# Mutating a minibinder against a DUF424 family protein

The target is a DUF424 family protein from a Candidatus Aenigmatarchaeota archaeon.

Target sequence: MFVFKIYEQCNDVLLAIADSDIIGKTFEEGELSLAIDRAFYCGEKCSESDVAELIESATIVNASGNRIVSLLVERGFVDNKCVLKIGGLKHAQIVKIP

Starting binder: RKISAYELLIILTEFWVLIMDNDPDLAKLIKKIMAEVNERLKNGDKNVSPKGIDDLDISEEEFEELMREAERAKERFEAELRQ

In silico complex, binder last:
């Protein structure tokens, strides 16, 4: 299961989406640290079937978690070369230019 | 200093959310920076310096100030979560 929040400003739609089971955890590798903040990611729940529509409607995507990131790569939304791995966590961002 | 493109994107995305309602011009600048960094990642450039942001009309000093503002905004947000 995934959790997500949507942030809208003018013509931009930011989707913050994460695997539900990592909310509240912090992942570190060297000096890089990524906290999976509940306030940033945890709004509504969705399933794998909802993800494509959410991604297609968003102009910016912030995705954290092995499940969500693997799905984005599998579906061709993000290039595997752009996937960050930190402390066993996968993270990816998508920025669409109008 | 050098910053990884991944770390920069994480910081900028959270900053965008924190200021989007209050400063739409800054939000547009942040999105342009995020797009440039993402393009560099696609081309294999995993490190970003202020001098490498050629497509944006922004000085090194302005870029570094933006990063400091982003860090302060994140610290305030995290402090509010502890309340």
């Amino acid at each position: 299961m995934f959790v997500f929040k949507i942030y809208e400003q003018c013509n931009d739609v930011l989707l913050a989406i994460a695997d539900s089971d990592i909310i509240g955890k912090t992942f570190e590798e060297g000096e890089l640290s990524l906290a999976i903040d509940r306030a940033f990611y945890c709004g509504e729940k969705c399933s794998e079937s909802d993800v494509a529509e959410l991604i297609e409607s968003a102009t910016i995507v912030n995705a954290s978690g092995n499940r969500i990131v693997s799905l984005l790569v599998e579906r061709g939304f993000v290039d595997n070369k752009c996937v960050l791995k930190i402390g066993g966590l996968k993270h990816a961002q998508i920025v669409k230019i109008p | 200093r050098k910053i990884s493109a991944y770390e920069l994107l994480i910081i900028l995305t959270e900053f965008w959310v924190l200021i989007m309602d209050n400063d739409p011009d800054l939000a547009k600048l942040i999105k342009k920076i995020m797009a440039e960094v993402n393009e560099r990642l696609k081309n294999g450039d995993k490190n970003v310096s202020p001098k490498g942001i050629d497509d944006l009309d922004i000085s090194e000093e302005e870029f570094e100030e933006l990063m400091r503002e982003a860090e302060r905004a994140k610290e305030r947000f995290e402090a509010e979560l502890r309340q």

Every structure and binding effect we discuss is predicted by computation, not measured.

## Thr10, Glu31 and Ile34

We begin with threonine in place of the binder's Ile10, glutamate in place of Lys31 and isoleucine in place of Met34. On the target, the original isoleucine touches His91, the lysine Asp12 and Ile60, and the methionine Ile60 and Val95.

This variant ranks lower than the starting design, which remains the parent, our best so far. No reliable complex emerges. One suspect is Glu31, which would turn a salt bridge with target Asp12 into repulsion.

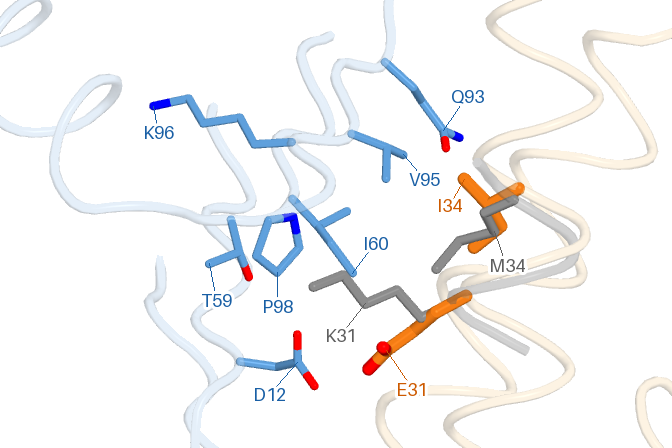
Glu31 and Ile34 near target Asp12, Ile60 and Val95, with old side chains gray, new ones orange and target residues blue. Only one of the repeated predictions is pictured each time, with dashes for its possible hydrogen bonds; the text counts only contacts that most of the models share.

## Ile17, Pro21 and Ile34

Next come isoleucine in place of both Val17 and Met34, and proline in place of Asp21. The valine meets target Tyr7, Leu14 and Phe40, the methionine Ile60 and Val95, and the aspartate nothing consistently.

The ranking hardly moves, so the parent stays. The binder shifts, setting Ile17 against target Phe40 and Ile34 against target Gln93 and Val95. Gains and losses may cancel.

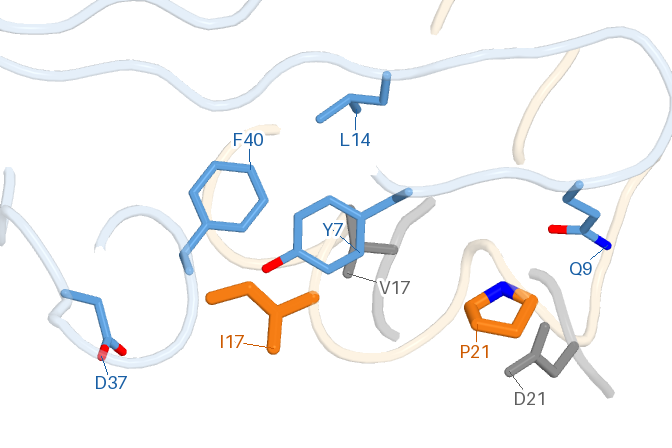
Ile17 and Pro21 near target Tyr7, Gln9 and Phe40.

## Gln10, Leu17 and Phe31

Now take glutamine in place of Ile10, leucine in place of Val17 and phenylalanine in place of Lys31. The originals touch target His91, the Tyr7 patch and the Asp12 region, respectively.

These mutations are expected to reduce affinity and are dropped. The binder's placement is uncertain, though losing the salt bridge plausibly contributes.

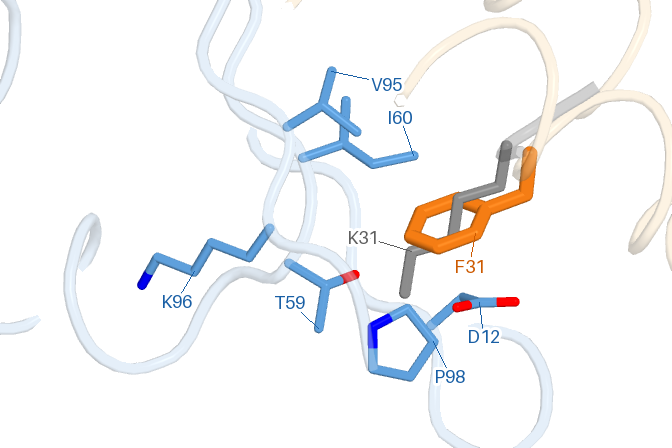
Phe31 near target Asp12 and Ile60.

## Ala14, Arg17 and Glu31

Here we have alanine in place of Glu14, arginine in place of Val17 and glutamate in place of Lys31. Glu14 has no lasting partner, Val17 faces target Tyr7, Leu14 and Phe40, and Lys31 pairs with target Asp12.

The variant ranks far lower, and we keep the parent. Without a dependable structure, we can only infer that a charge in a hydrophobic patch and an acid beside an acid are costly.

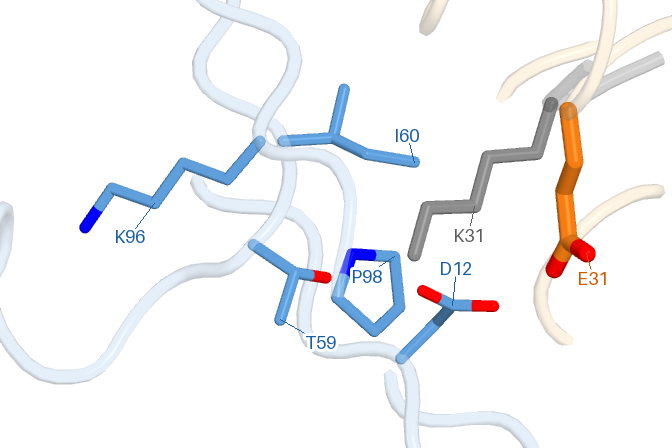
Glu31 near target Asp12 and Ile60, overlaid on the parent's pose.

## Asn10

Consider asparagine in place of Ile10, the first-helix residue resting against target His91.

Predicted affinity is essentially unchanged, and the mutation is not kept. Asn10 touches target Leu34 and hydrogen-bonds to target Asn62, but hydrogen bonds to target Lys81 and Gln93 are lost elsewhere, perhaps offsetting the gain.

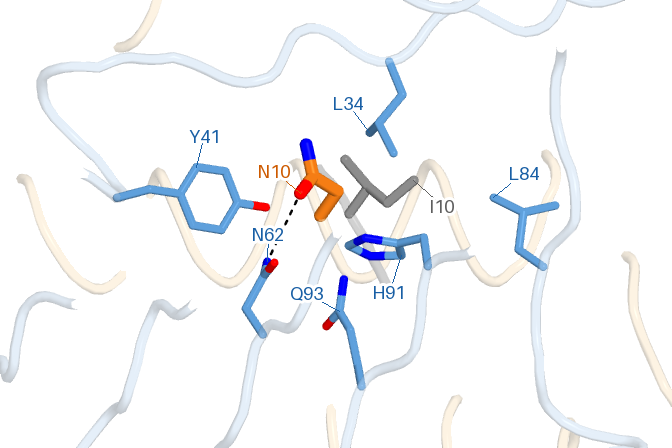
Asn10 near target Leu34, Asn62 and His91.

## His6, Ala17, Arg20 and Arg31

This variant has histidine in place of Tyr6, alanine in place of Val17, and arginine in place of both Met20 and Lys31. On the target, the tyrosine contacts Lys81 through Leu84, the valine the Tyr7 patch, the methionine Tyr7 and Gln9, and the lysine Asp12 and Ile60.

It ranks higher and becomes the parent. His6, Arg20 and Arg31 hydrogen-bond to the target backbone at Cys82, Glu8 and Lys96, respectively. Arg31 also keeps the salt bridge, while Ala17 still meets target Tyr7 and Phe40. Arginine's ability to donate several hydrogen bonds may help, but we cannot credit any one mutation.

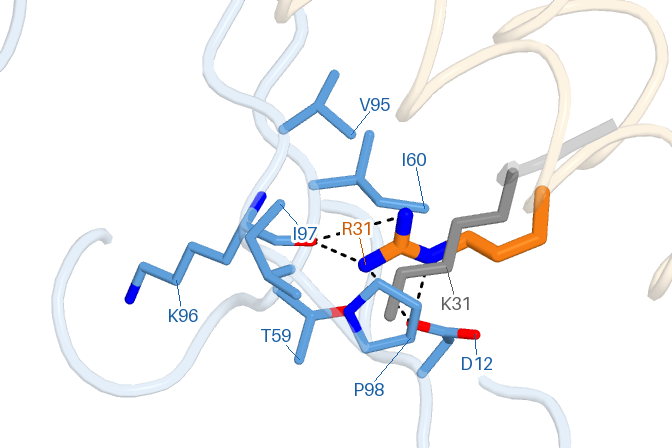
Arg31 near target Asp12, Lys96 and Pro98.

## Asn10, Met13 and Phe38

Next, asparagine in place of Ile10 joins methionine in place of Thr13 and phenylalanine in place of Asn38. In this parent, Ile10 touches target Leu34 and His91, Thr13 target Leu14 and Asn62, and Asn38 target Val95.

Together they are expected to enhance affinity, and all carry forward. Asn10 takes over Thr13's hydrogen bond to target Asn62. Met13 spans target Leu14, Ile60, Asn62 and Gln93, and Phe38 covers the target strand from Gln93 to Val95. Larger nonpolar side chains probably bury more of these strands.

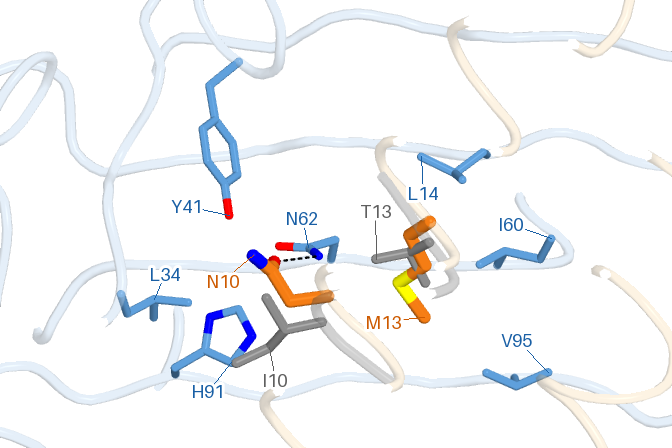
Met13 and Asn10 near target Leu14, Leu34, Ile60 and Asn62.

## Ile6, Leu7 and Trp13

Now we have isoleucine in place of His6, leucine in place of Glu7 and tryptophan in place of Met13. The histidine bonds to target Cys82, the glutamate touches target Leu32, and the methionine lies across the strands.

The result ranks far lower and is discarded, with no trustworthy bound structure. Isoleucine's side chain cannot hydrogen-bond, and tryptophan may be too bulky where flexible methionine fits.

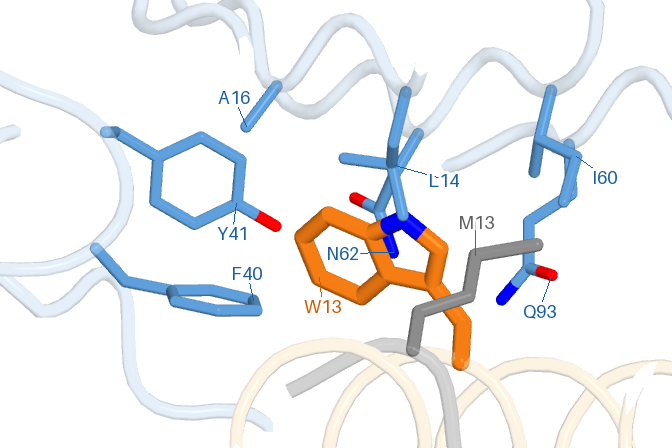
Trp13 near target Leu14, Ile60 and Asn62.

## Asn4

Just before the first helix comes asparagine in place of Ser4, which only grazes target Leu32.

This ranks higher, giving us a new parent. Asn4 rests more fully against that leucine, so its extra reach may explain the gain.

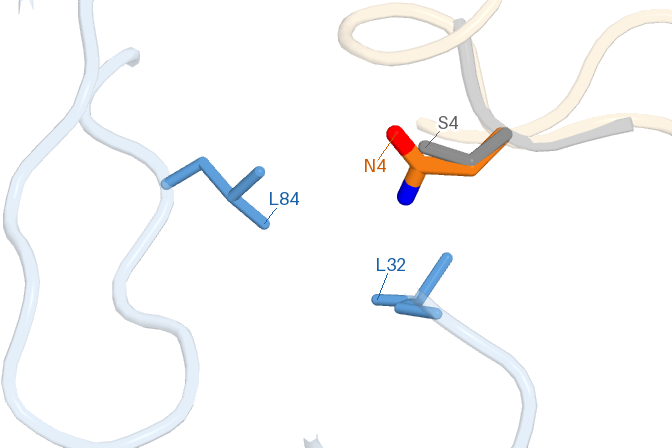
Asn4 near target Leu32 and Leu84.

## Phe6, Gln14 and Lys20

Take phenylalanine in place of His6, glutamine in place of Glu14 and lysine in place of Arg20. His6 and Arg20 bond to the target backbone, while Glu14 touches target Phe40 near the like-charged Asp37.

The combination is expected to reduce affinity, so the parent stands. Gln14 removes the charge conflict and Lys20 keeps the bond to target Glu8, but Phe6 loses the bond to target Cys82. That loss may outweigh the relief.

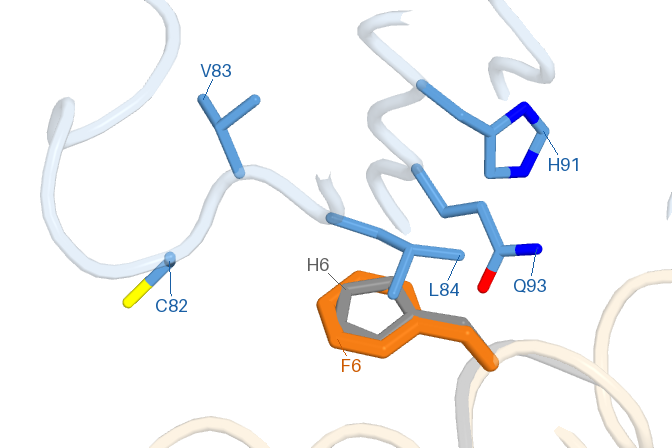
Phe6 near target Cys82, Val83 and Leu84.

## Gln10, Glu17, Gln20 and Gln34

Here glutamine stands in place of Asn10, Arg20 and Met34, with glutamate in place of Ala17. Their target partners include Asn62, Glu8, Ile60 and Phe40, respectively.

This variant ranks far below the parent and is set aside. It has no convincing placement, so contacts cannot tell us why, though glutamate would likely suit the aromatic patch poorly.

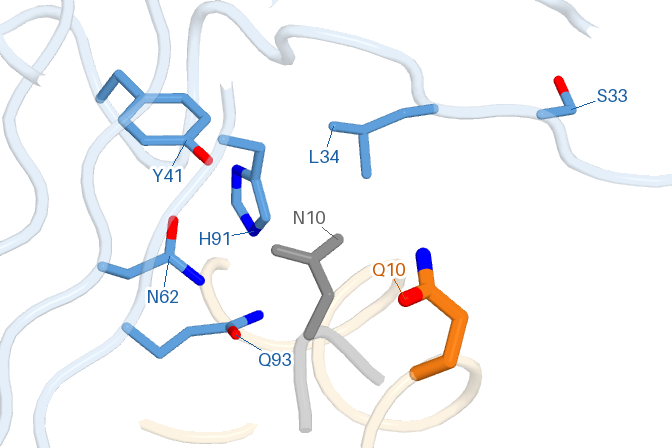
Gln10 near target Leu34 and Asn62, overlaid on the parent's pose.

## Val24, Ile48 and Glu50

Next are valine in place of Pro24, isoleucine in place of Val48 and glutamate in place of Pro50. Pro24 brushes target Gln9; the others sit in a loop without regular target contact.

We see a similar ranking and retain the parent. Val24 reaches target Cys10, but Arg20 lets go of target Tyr7, Glu8 and Gln9, possibly an even trade.

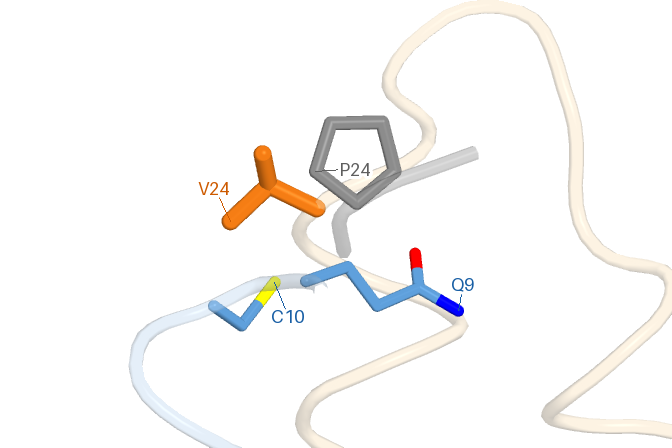
Val24 near target Gln9 and Cys10.

## Leu7

Now leucine appears alone in place of Glu7, which lies against target Leu32.

Expected affinity stays level, and the parent is unchanged. Leu7 touches target Leu32 and Leu34, while Asn4 loses its contact. This suggests the earlier drop with Leu7 owed more to Ile6 or Trp13.

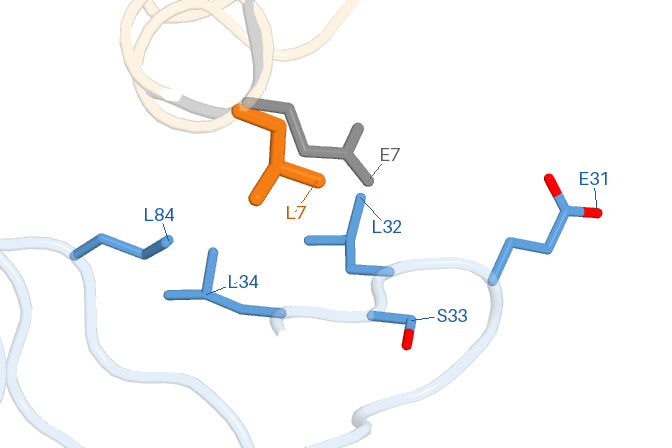
Leu7 near target Leu32 and Leu34.

## Leu7, Ala43 and Gln77

Leucine in place of Glu7 returns, with alanine in place of Asn43 and glutamine in place of Phe77. Glu7 meets target Leu32, Asn43 has no stable partner, and Phe77, on the third helix, touches target Ala39.

The trio ranks higher and becomes the parent. Leu7 again meets both target leucines, and Gln77 skims target Asp37 and Ala39. Since Leu7 alone is neutral, its companions presumably matter, but the contacts don't show how.

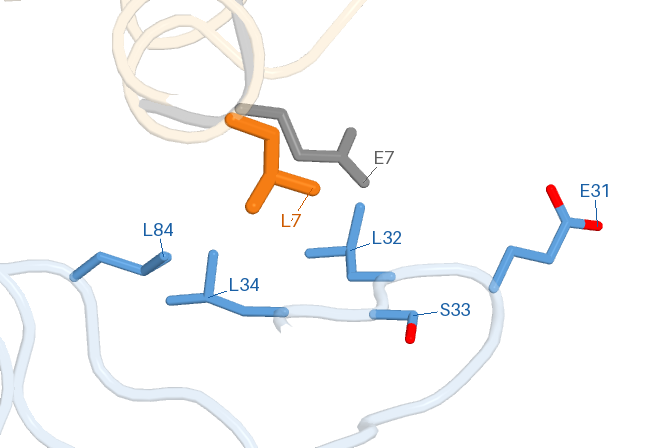
Leu7 near target Leu32, Leu34 and Leu84.

## Tyr6, Lys31 and Ala40

Consider tyrosine in place of His6, lysine in place of Arg31 and alanine in place of Arg40. The first two originals bond to the backbone of target Cys82 and Lys96; Arg40 makes no persistent contact.

These mutations are expected to reduce affinity sharply, and none is kept. Tyr6 preserves its bond. Lys31 retains the salt bridge but loses target Lys96 and Pro98, and binder Glu78 approaches the like-charged target Asp37. Both changes could contribute.

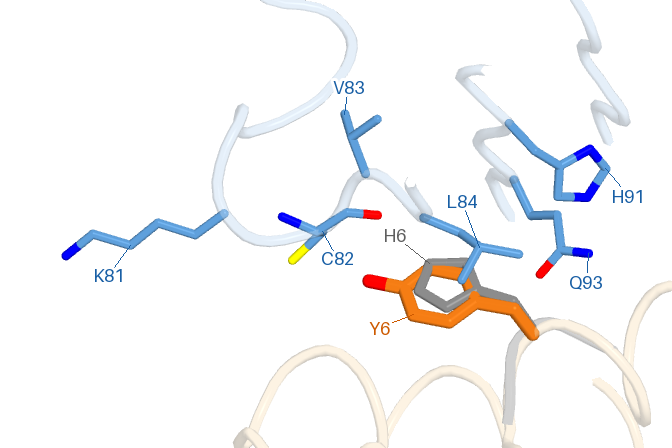
Tyr6 near target Cys82, Val83 and Leu84.

## Val24

Here is valine in place of Pro24 by itself, where the second helix lightly meets target Gln9.

It ranks about level with the parent, which we keep. Valine's contact is equally faint, suggesting that this position contributes little.

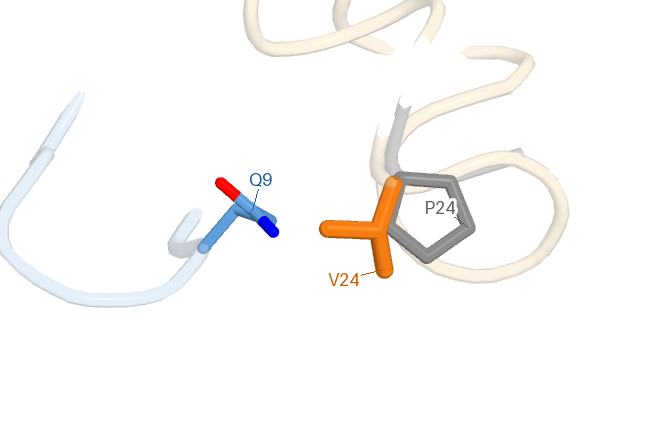
Val24 near target Gln9.

## Ile15, Asn21 and Leu40

Now come isoleucine in place of Phe15, asparagine in place of Asp21 and leucine in place of Arg40. Asp21 grazes target Glu8, and the others have no regular target partner.

The variant ranks far lower and is dropped. Asn21 remains marginal, and binder Lys74 loses a salt bridge to target Asp37. That hardly explains so large a fall; the binder's own fold may suffer.

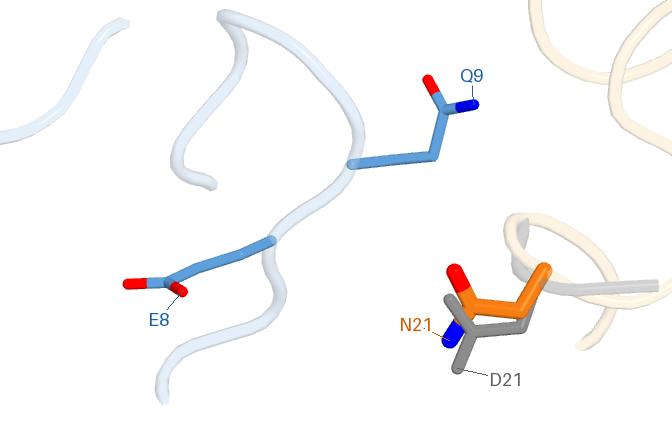
Asn21 near target Glu8 and Gln9.

## Leu13, Lys20 and Leu27

Take leucine in place of both Met13 and Ala27, with lysine in place of Arg20. Met13 spans the target's strands, Arg20 holds target Tyr7 through Gln9, and Ala27 brushes that glutamine.

This set is expected to reduce affinity greatly, so the parent remains. Leu27 meets target Gln9 and Cys10, but Leu13 misses target Gln93 and Lys20 loses the bond to target Glu8. Shorter reach may be responsible, although lysine keeps that bond in an earlier variant.

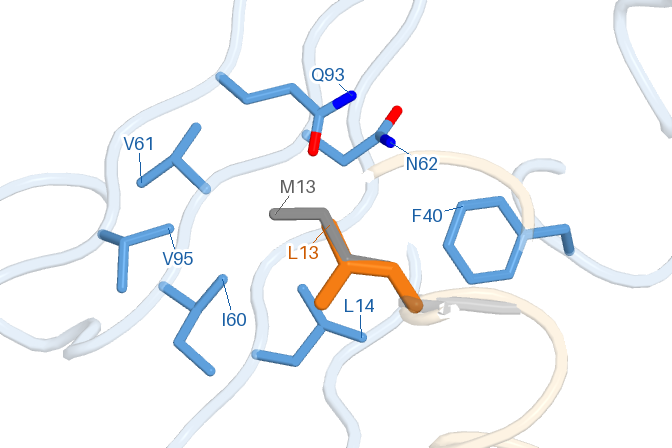
Leu13 near target Leu14, Ile60 and Gln93.

## The resulting design and what the target wants

The best design overall is the variant that adds Leu7, Ala43 and Gln77. It inherits Asn4, His6, Asn10, Met13, Ala17, Arg20, Arg31 and Phe38, ranks far higher than the start, and has a confidently predicted interface.

Final binder: RKINAHLLLNILMEFWALIRDNDPDLAKLIRKIMAEVFERLKAGDKNVSPKGIDDLDISEEEFEELMREAERAKERQEAELRQ

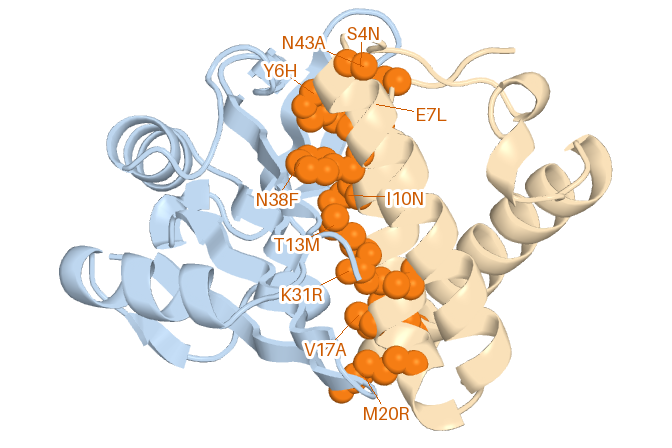
The final complex, target pale blue and binder pale orange, with side chains that differ from the start as orange spheres.

The predictions favor nonpolar cover over the target's strands: flexible methionine at binder position 13, phenylalanine at 38, Trp16 against target Tyr7 and Leu14, and Met34 against target Ile60. They also favor a small, uncharged residue at 17 and accept leucine at 7.

Around that core, they favor precise polar partners: His6 and Arg20 bonding to the target backbone, Asn10 to target Asn62, Lys74 to target Asp37, and Arg31 to both target Asp12 and the Lys96 backbone.

Most of these preferences come from grouped mutations, so they remain inferences. With that caution, the predictions favor avoiding charge at binder position 17, acidic or aromatic residues at 31, tryptophan at 13, and side chains at 6 that cannot hydrogen-bond.